Editing a nanobody against a Fulvivirga DUF6702 family protein

The nanobody covers a patch of beta strands, with neighbouring loops and a little helix, on a DUF6702 family protein from Fulvivirga. The surface mixes exposed hydrophobic side chains with charged ones, many of them acidic.

Target sequence: MYSLLTIFALSFFTLVASSANTYHAIYISVTEIELHHSELSTVSIKIFSDDLKAAIQNFSGKSTTEPDATFIDQNKEAVSSYINKYFQLSLNNKKVTLEYIDHTLEGDAYFINFGFRMNAPISPLSIKAEYLMELFPTQQNVVKINFENEQRFLKFDSSTDTQSVNFD

Starting nanobody: EVQLVESGGGLVQAGGSLRLSCAASGFTISNHMTYWYRQAPGKEREWVAAISSEGNTFYADSVKGRFTISRDNSKNTVYLQMNSLKPEDTAVYYCNVQVRRFLQGNKHYWGQGTQVTVSS

Predicted structure:
Amino acid sequence: MYSLLTIFALSFFTLVASSANTYHAIYISVTEIELHHSELSTVSIKIFSDDLKAAIQNFSGKSTTEPDATFIDQNKEAVSSYINKYFQLSLNNKKVTLEYIDHTLEGDAYFINFGFRMNAPISPLSIKAEYLMELFPTQQNVVKINFENEQRFLKFDSSTDTQSVNFD
Amino acid sequence: EVQLVESGGGLVQAGGSLRLSCAASGFTISNHMTYWYRQAPGKEREWVAAISSEGNTFYADSVKGRFTISRDNSKNTVYLQMNSLKPEDTAVYYCNVQVRRFLQGNKHYWGQGTQVTVSS
């Protein structure tokens, strides 16, 4: 009895797992930070297109177009300002300004790249990742940090304000 | 199959110029962030330049004003024009492409490198 129910449940989840609607039903964004000694470091924010549209409308107070491939180009200043307000990165207690690099739209998600330059020392690395939480109480922002041979994973939600990481 | 092939390296006297090429196959290079890195013997690999999918360019301080990164979409190729070369520019130069993936994480693909030697 339990084996048949377990197999049915796994088969059902397998059939649904490739659906973009499955990921959209979950309020998650993934950010990947690549810290480089060579002075160009990047922040890649992976965010659902409908969620970004809603956030930029709320932030700017202006109606926006459909979240298609042209949306970020038409709203570049507002997107940059929004991200810099709600995603705060500090190295050695010095706040970083993120500069827009480019974006792509892949399925129903934007992949947005920002750049910054870093100097030693970098510790502590402090992160505040609050974007979309002003709209969605269940939003979770996952941040992956790559530095040399080390990785760190942090999760931000409405109960988590700021997190810090040290690299030795 | 994803492949990156660097070419255009060689021996040049200080003050000279070289143009490196990074030819891509198996994907469209203009959809991704492309980097040039270099590694001198006994040293860590260091970033040199980058070009975004939108054509924005970025340079390490040590090469700014001397090197120019560019892309020819019709040839699926990224270039590094290196002018006013110095002996400290001697290294193996590598092309790298960052492929963005939502849940799997970003992945970097590397070429095999091309040697640049600058004699004094």

Every structure and binding effect here is computed, not measured. Numbering runs sequentially along each chain and follows no antibody scheme. Each variant is made from the parent, meaning the best design so far, and edits are always to the binder.

1. The predicted effect of H32D/R100W/L103F on binding is detrimental. In the parent, CDR3's R100 forms a salt bridge with target D102 and rests against target F111, while binder L103 grazes target V30 and binder H32 has no steady partner. Tryptophan cannot keep that salt bridge, but the variant has no reliable pose to show which edit matters.

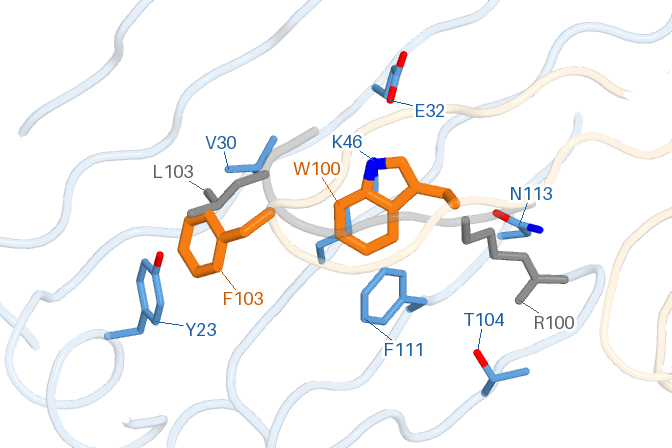
R100W/L103F overlaid on the parent's pose, with old side chains gray, new ones orange and target residues, including V30 and F111, blue. The close-ups each come from a single predicted structure, whose polar contacts are dashed; a bond that most other predictions lack is treated as absent in the text.

2. My guess from the modelling is that S52D/L103V/G105V weakens binding. CDR2's S52 lies against target D102, so aspartate could bring two negative charges together. Binder G105 skims target E32 and K46, where valine may crowd the loop. Both ideas are inferences, since the variant cannot be placed with confidence.

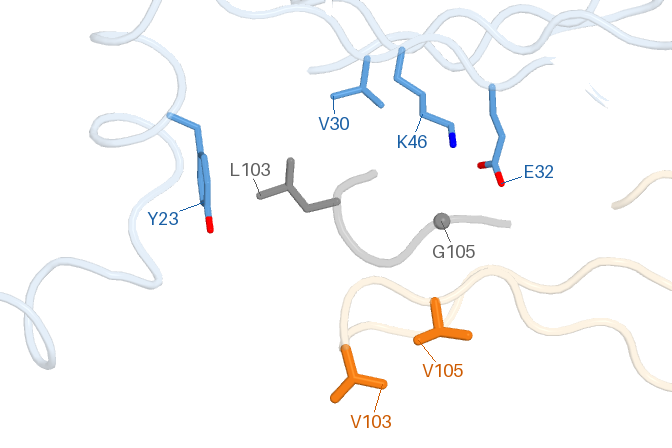
L103V/G105V overlaid on the parent's pose, near target V30, E32 and K46.

3. E54D/N56F, compared with the parent, is predicted to reduce affinity. Binder E54 pairs with target K76 and hydrogen bonds to target Y100 and H103, while binder N56 bonds to the backbone of target I101. No dependable pose emerges, but aspartate has less reach, and a phenylalanine side chain cannot replace asparagine's hydrogen bond.

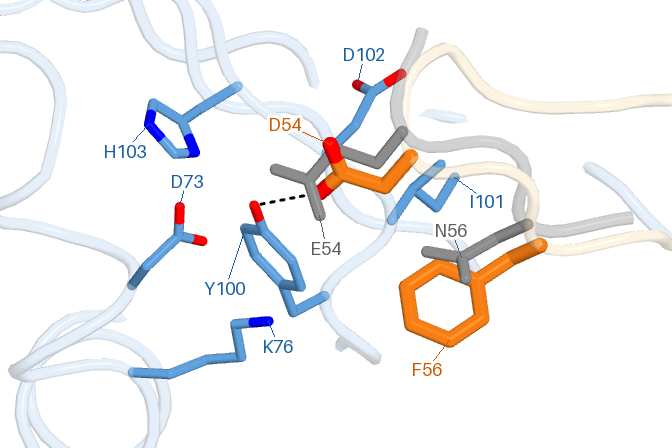
E54D/N56F beside target K76, Y100, I101 and H103.

4. The computed effect of S52L/S53A/L103G is unfavorable, and the binding mode becomes uncertain. Both binder serines meet target D102, with S53 hydrogen bonding to it. Alanine removes a hydroxyl suited to that carboxylate, leucine adds greasy bulk beside it, and glycine may loosen CDR3.

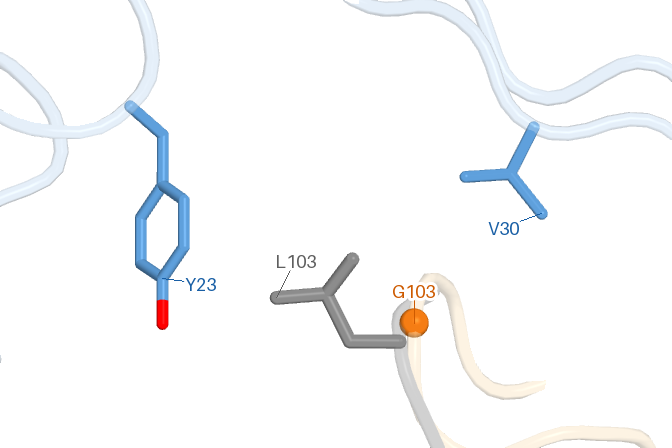
L103G overlaid on the parent's pose, near target Y23 and V30.

5. I expect Y35F/E54R/Q98I to weaken binding. Arginine would put a positive charge near target K76, although target D73 might compensate. Isoleucine cannot make binder Q98's hydrogen bond to target E34, and binder Y35 only brushes target L40 and T42. Without a trustworthy pose, the cause stays open.

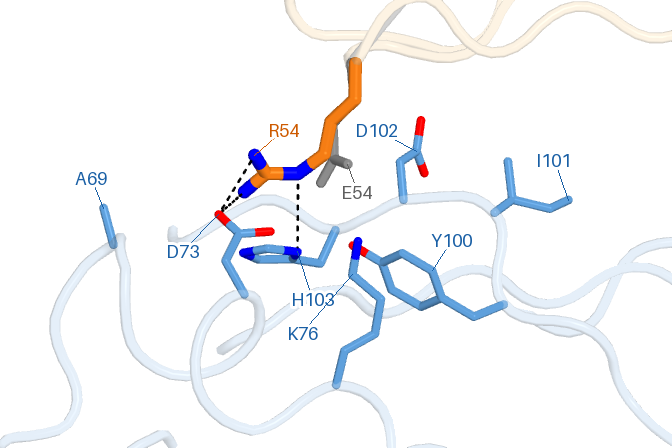
E54R among target D73, K76, Y100 and D102.

6. Relative to the parent, F58Q/F102Y is predicted to lower affinity. Binder F58 sits on target L40 and I101, and binder F102 on target K46, A109 and F111. Both edits add polarity to largely nonpolar packing, which may be why the variant finds no convincing fit.

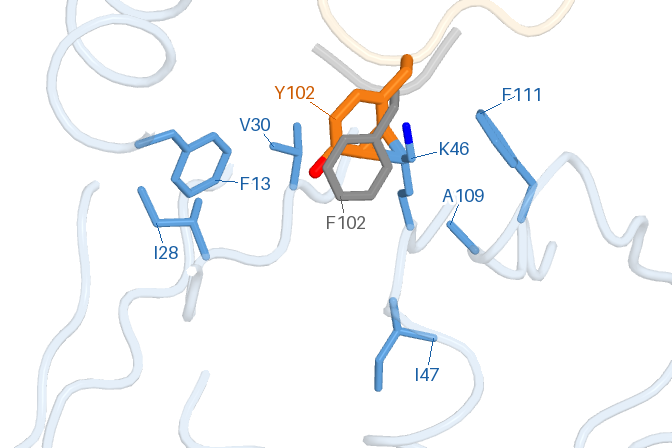
F102Y with target V30, K46, A109 and F111.

7. The modelled effect of S30G/R100L/H108N is roughly neutral, so the parent stays. Binder position 30 has no steady contact either way. Binder L100 gives up the salt bridge to target D102 and only grazes target N113, while binder N108 and Q98 lose the hydrogen bonds to target E34. The pose shifts, bringing binder Y37, W47 and S52 against target E39, R117 and I101 respectively. That packing may offset the losses, or the lost bonds may contribute little.

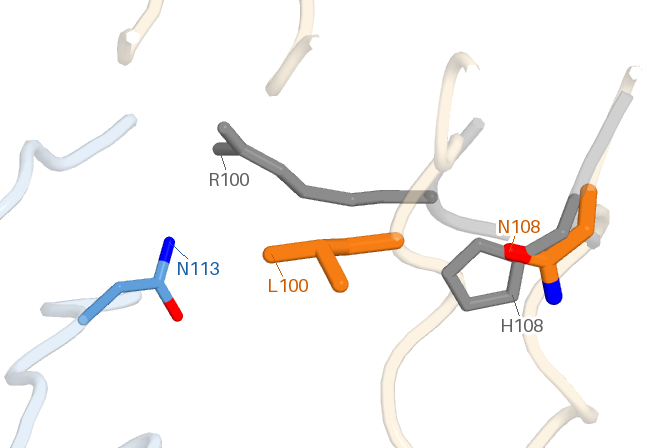
R100L/H108N near target N113, with the parent overlaid on the new pose.

8. Going by the prediction, my guess is that S52G/F102V/H108S weakens binding. All three side chains shrink, and the pose is unresolved. Binder H108's contact with target E34 was dispensable in the previous variant, so I suspect reduced packing by binder F102 on target F111, or by binder S52 on target D102.

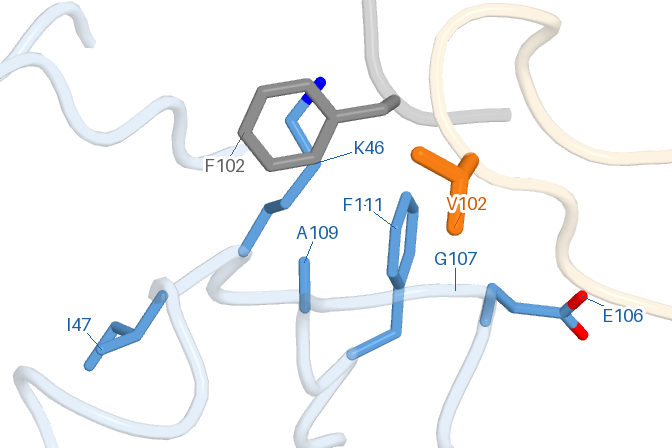
F102V beside target K46, A109 and F111.

9. T34S/Q98E/R100W is predicted to bind less tightly than the parent, with no settled pose. Binder T34 has no lasting contact to lose. Glutamate replaces an amide that hydrogen bonds to target E34, and tryptophan may be too bulky where binder R100 meets target D102 and F111. Their effects cannot be separated here.

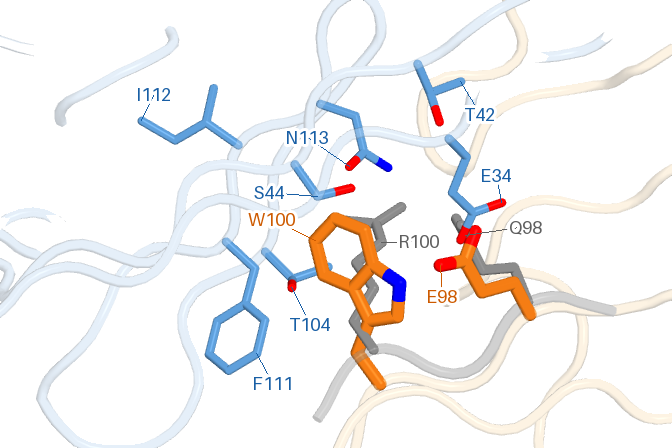
Q98E/R100W overlaid on the parent's pose, near target E34, F111 and N113.

10. The expected effect of R100N/N106Y/H108Y on binding is detrimental. Binder N106 hydrogen bonds to target E32, S44 and K46, a polar cluster that may not accommodate tyrosine. The other edits remove the charge facing target D102 and enlarge the ring at target E34. The variant's own contacts are too uncertain to read.

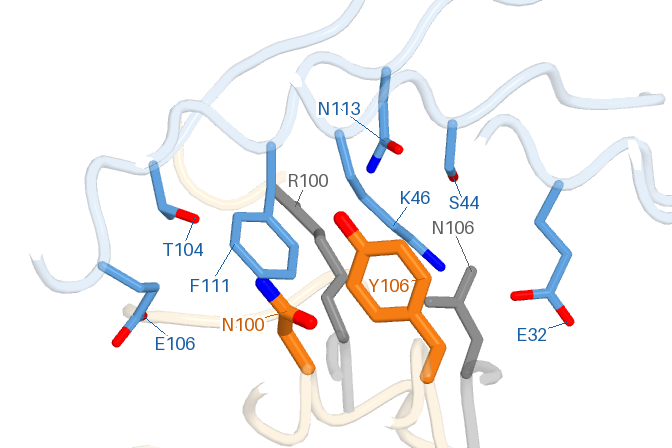
R100N/N106Y overlaid on the parent's pose, near target E32, S44, K46 and F111.

11. My reading of the prediction is that E54Q/F58L/Q104L strengthens binding, and it becomes the parent. Binder Q54 loses the salt bridge to target K76 but escapes the like charge of target D73, while hydrogen bonding to target Y100 and the backbone of target H103. A neutral amide plausibly suits this acidic neighbourhood. Binder L58 keeps target I101 and trades target L40 for E99, and binder L104 reaches target Y2 where glutamine had no steady partner. The pose also shifts, setting binder Y35 on target L40 and binder Y37 on target E39, so no single edit earns the credit.

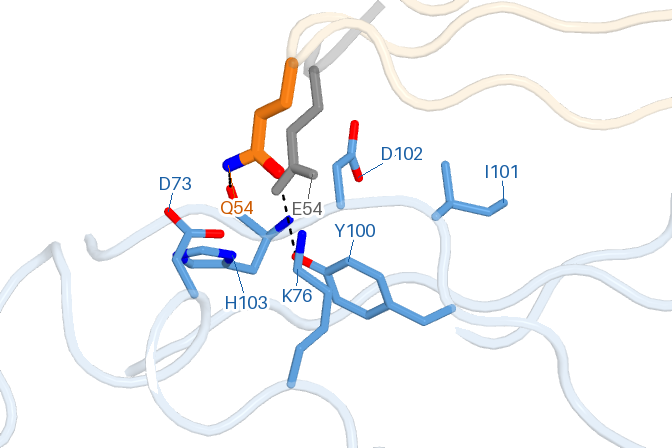
E54Q among target D73, K76, Y100, D102 and H103.

12. Y35M/Q98E, compared with the new parent, is predicted to enhance affinity greatly, and both edits carry forward. Binder M35 rests on target L40 as tyrosine did, perhaps fitting better because it is flexible. Binder Q98 has no steady contact in the parent, and its replacement sits near the like charge of target E34. A backbone hydrogen bond between binder R45 and target S38 also goes. These contacts do not explain so large a gain.

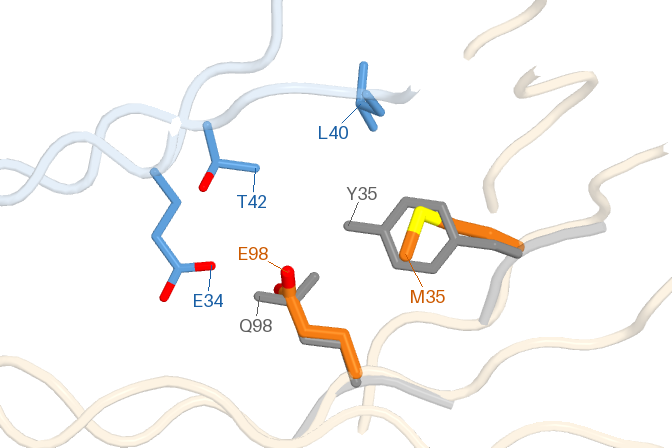
Y35M/Q98E beside target E34, L40 and T42.

13. The predicted effect of Q54E/R100W is strongly detrimental, leaving no credible pose. Glutamate restores a negative charge beside target D102, while tryptophan removes binder R100's salt bridge to that same residue and alters the side chain lying on target N113. This fits a preference for neutral glutamine, but every variant carrying R100W has fared worse too.

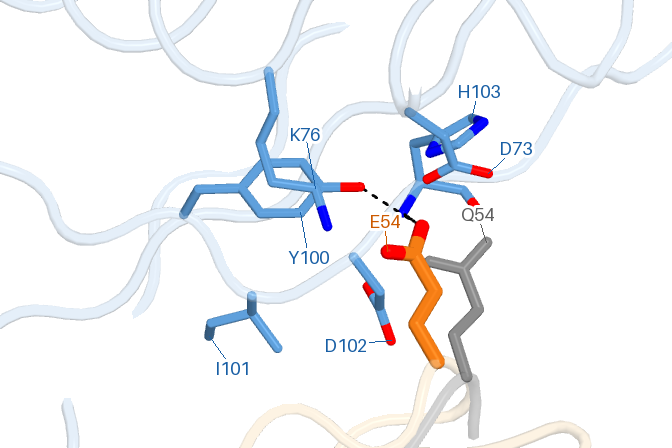
Q54E near target D73, K76, Y100 and D102.

14. I expect S52T/R100Q/L103I to weaken binding sharply. In this parent, binder L103 nestles against target V30, E32 and K144, with backbone hydrogen bonds to the latter two, and binder S52 touches target I101 and D102. Threonine and isoleucine branch close to the backbone and could disturb those fits, while glutamine drops the salt bridge. No firm pose is available to check this.

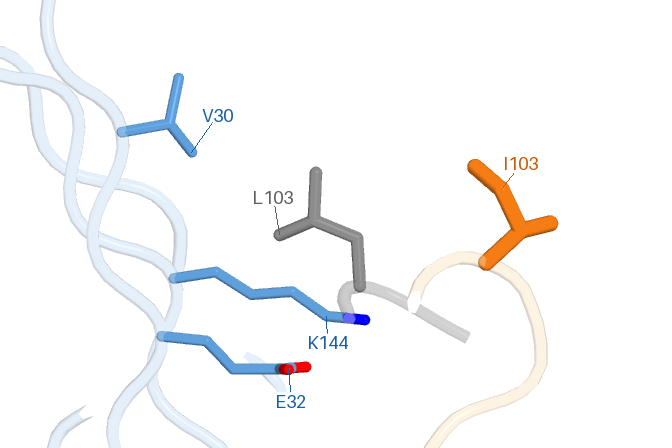
L103I overlaid on the parent's pose, with target V30, E32 and K144.

15. Against the parent, A50S/F102Q/G105F is predicted to reduce affinity greatly, and its placement is unclear. Binder F102 now spans target V30, E32, S44, K46 and F111, a surface glutamine would probably cover poorly. Binder A50 and G105 lightly touch target L40 and E32 respectively, and replacing the glycine with a large ring could distort CDR3.

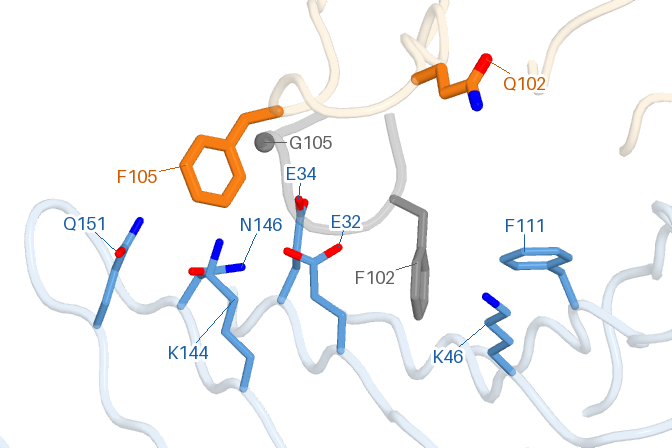
F102Q/G105F overlaid on the parent's pose, near target E32, K46, F111 and K144.

16. The computed effect of A50I/F102Y/H108Y is severely unfavorable. Binder A50 makes only glancing contact with target L40, as does binder H108 with target E34 and H36, and both grow larger. Tyrosine also adds a hydroxyl to the well-packed binder F102 ring. Crowding or burial of that hydroxyl is plausible, though the variant gives no reliable structure.

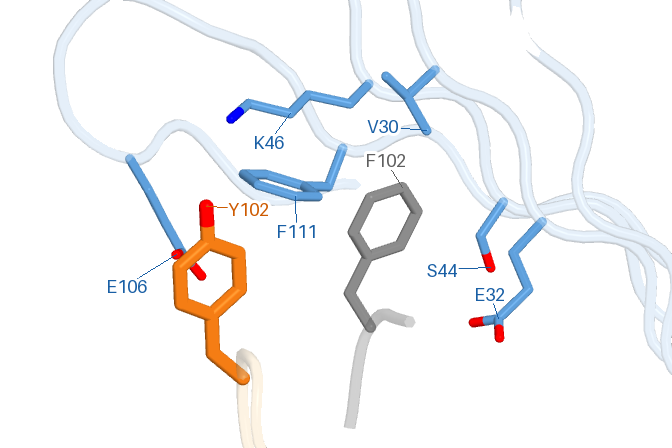
F102Y overlaid on the parent's pose, among target V30, E32, S44, K46 and F111.

17. My guess from the modelling is that S52Y/Q54N/L103Q weakens binding greatly. With the pose undetermined, I can only reason from the parent. Tyrosine may crowd target I101 and D102, asparagine may fall short of target Y100 and H103, and glutamine offers less nonpolar surface to target V30.

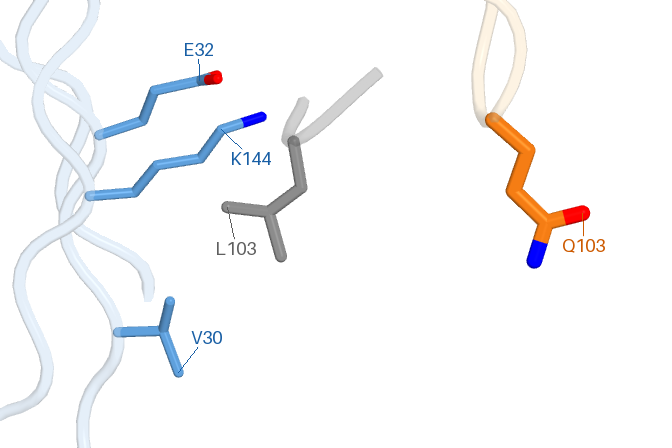
L103Q overlaid on the parent's pose, beside target V30, E32 and K144.

The best design overall is variant 12, which carries Y35M/E54Q/F58L/Q98E/Q104L. It has a confidently modelled interface and is predicted to bind far better than the start.

Final sequence: EVQLVESGGGLVQAGGSLRLSCAASGFTISNHMTMWYRQAPGKEREWVAAISSQGNTLYADSVKGRFTISRDNSKNTVYLQMNSLKPEDTAVYYCNVEVRRFLLGNKHYWGQGTQVTVSS

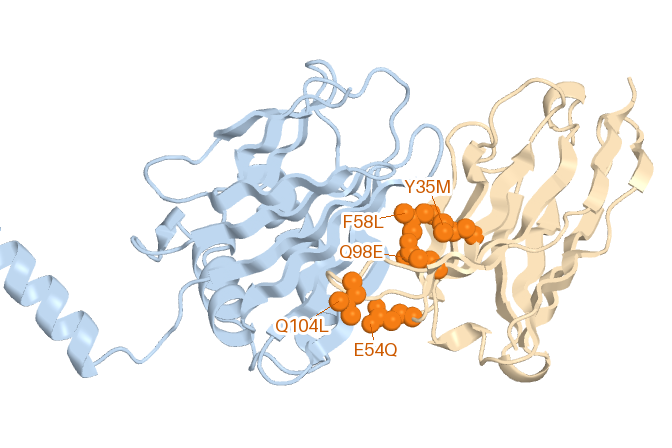
The final complex, with the target pale blue, the binder pale orange and side chains that differ from the start as orange spheres.

For this target, the predictions favor a polar, uncharged CDR2 tip along target Y100 to H103. That means small serines at binder 52 and 53, glutamine at 54, and asparagine at 56 to bond with the target backbone. Alongside it they favor nonpolar packing, with binder M33 and L58 on target I101, and binder M35 and W47 on target L40. The binder's framework residues Y37, E44 and R45 hold the loop from target H37 to E39. In CDR3, the favored arrangement has binder F102 and L103 over target V30 and E32, with binder N106 hydrogen bonding to target E34. Binder R100 pairs with target D102, although one variant loses that bridge at no clear cost.

The predictions argue against tryptophan at binder 100, extra bulk at 105, and replacing binder S52, F102 or L103, even conservatively. Every edit comes with companions, so these preferences are inferences, and the best-supported choice is to keep E54Q/F58L/Q104L and Y35M/Q98E together.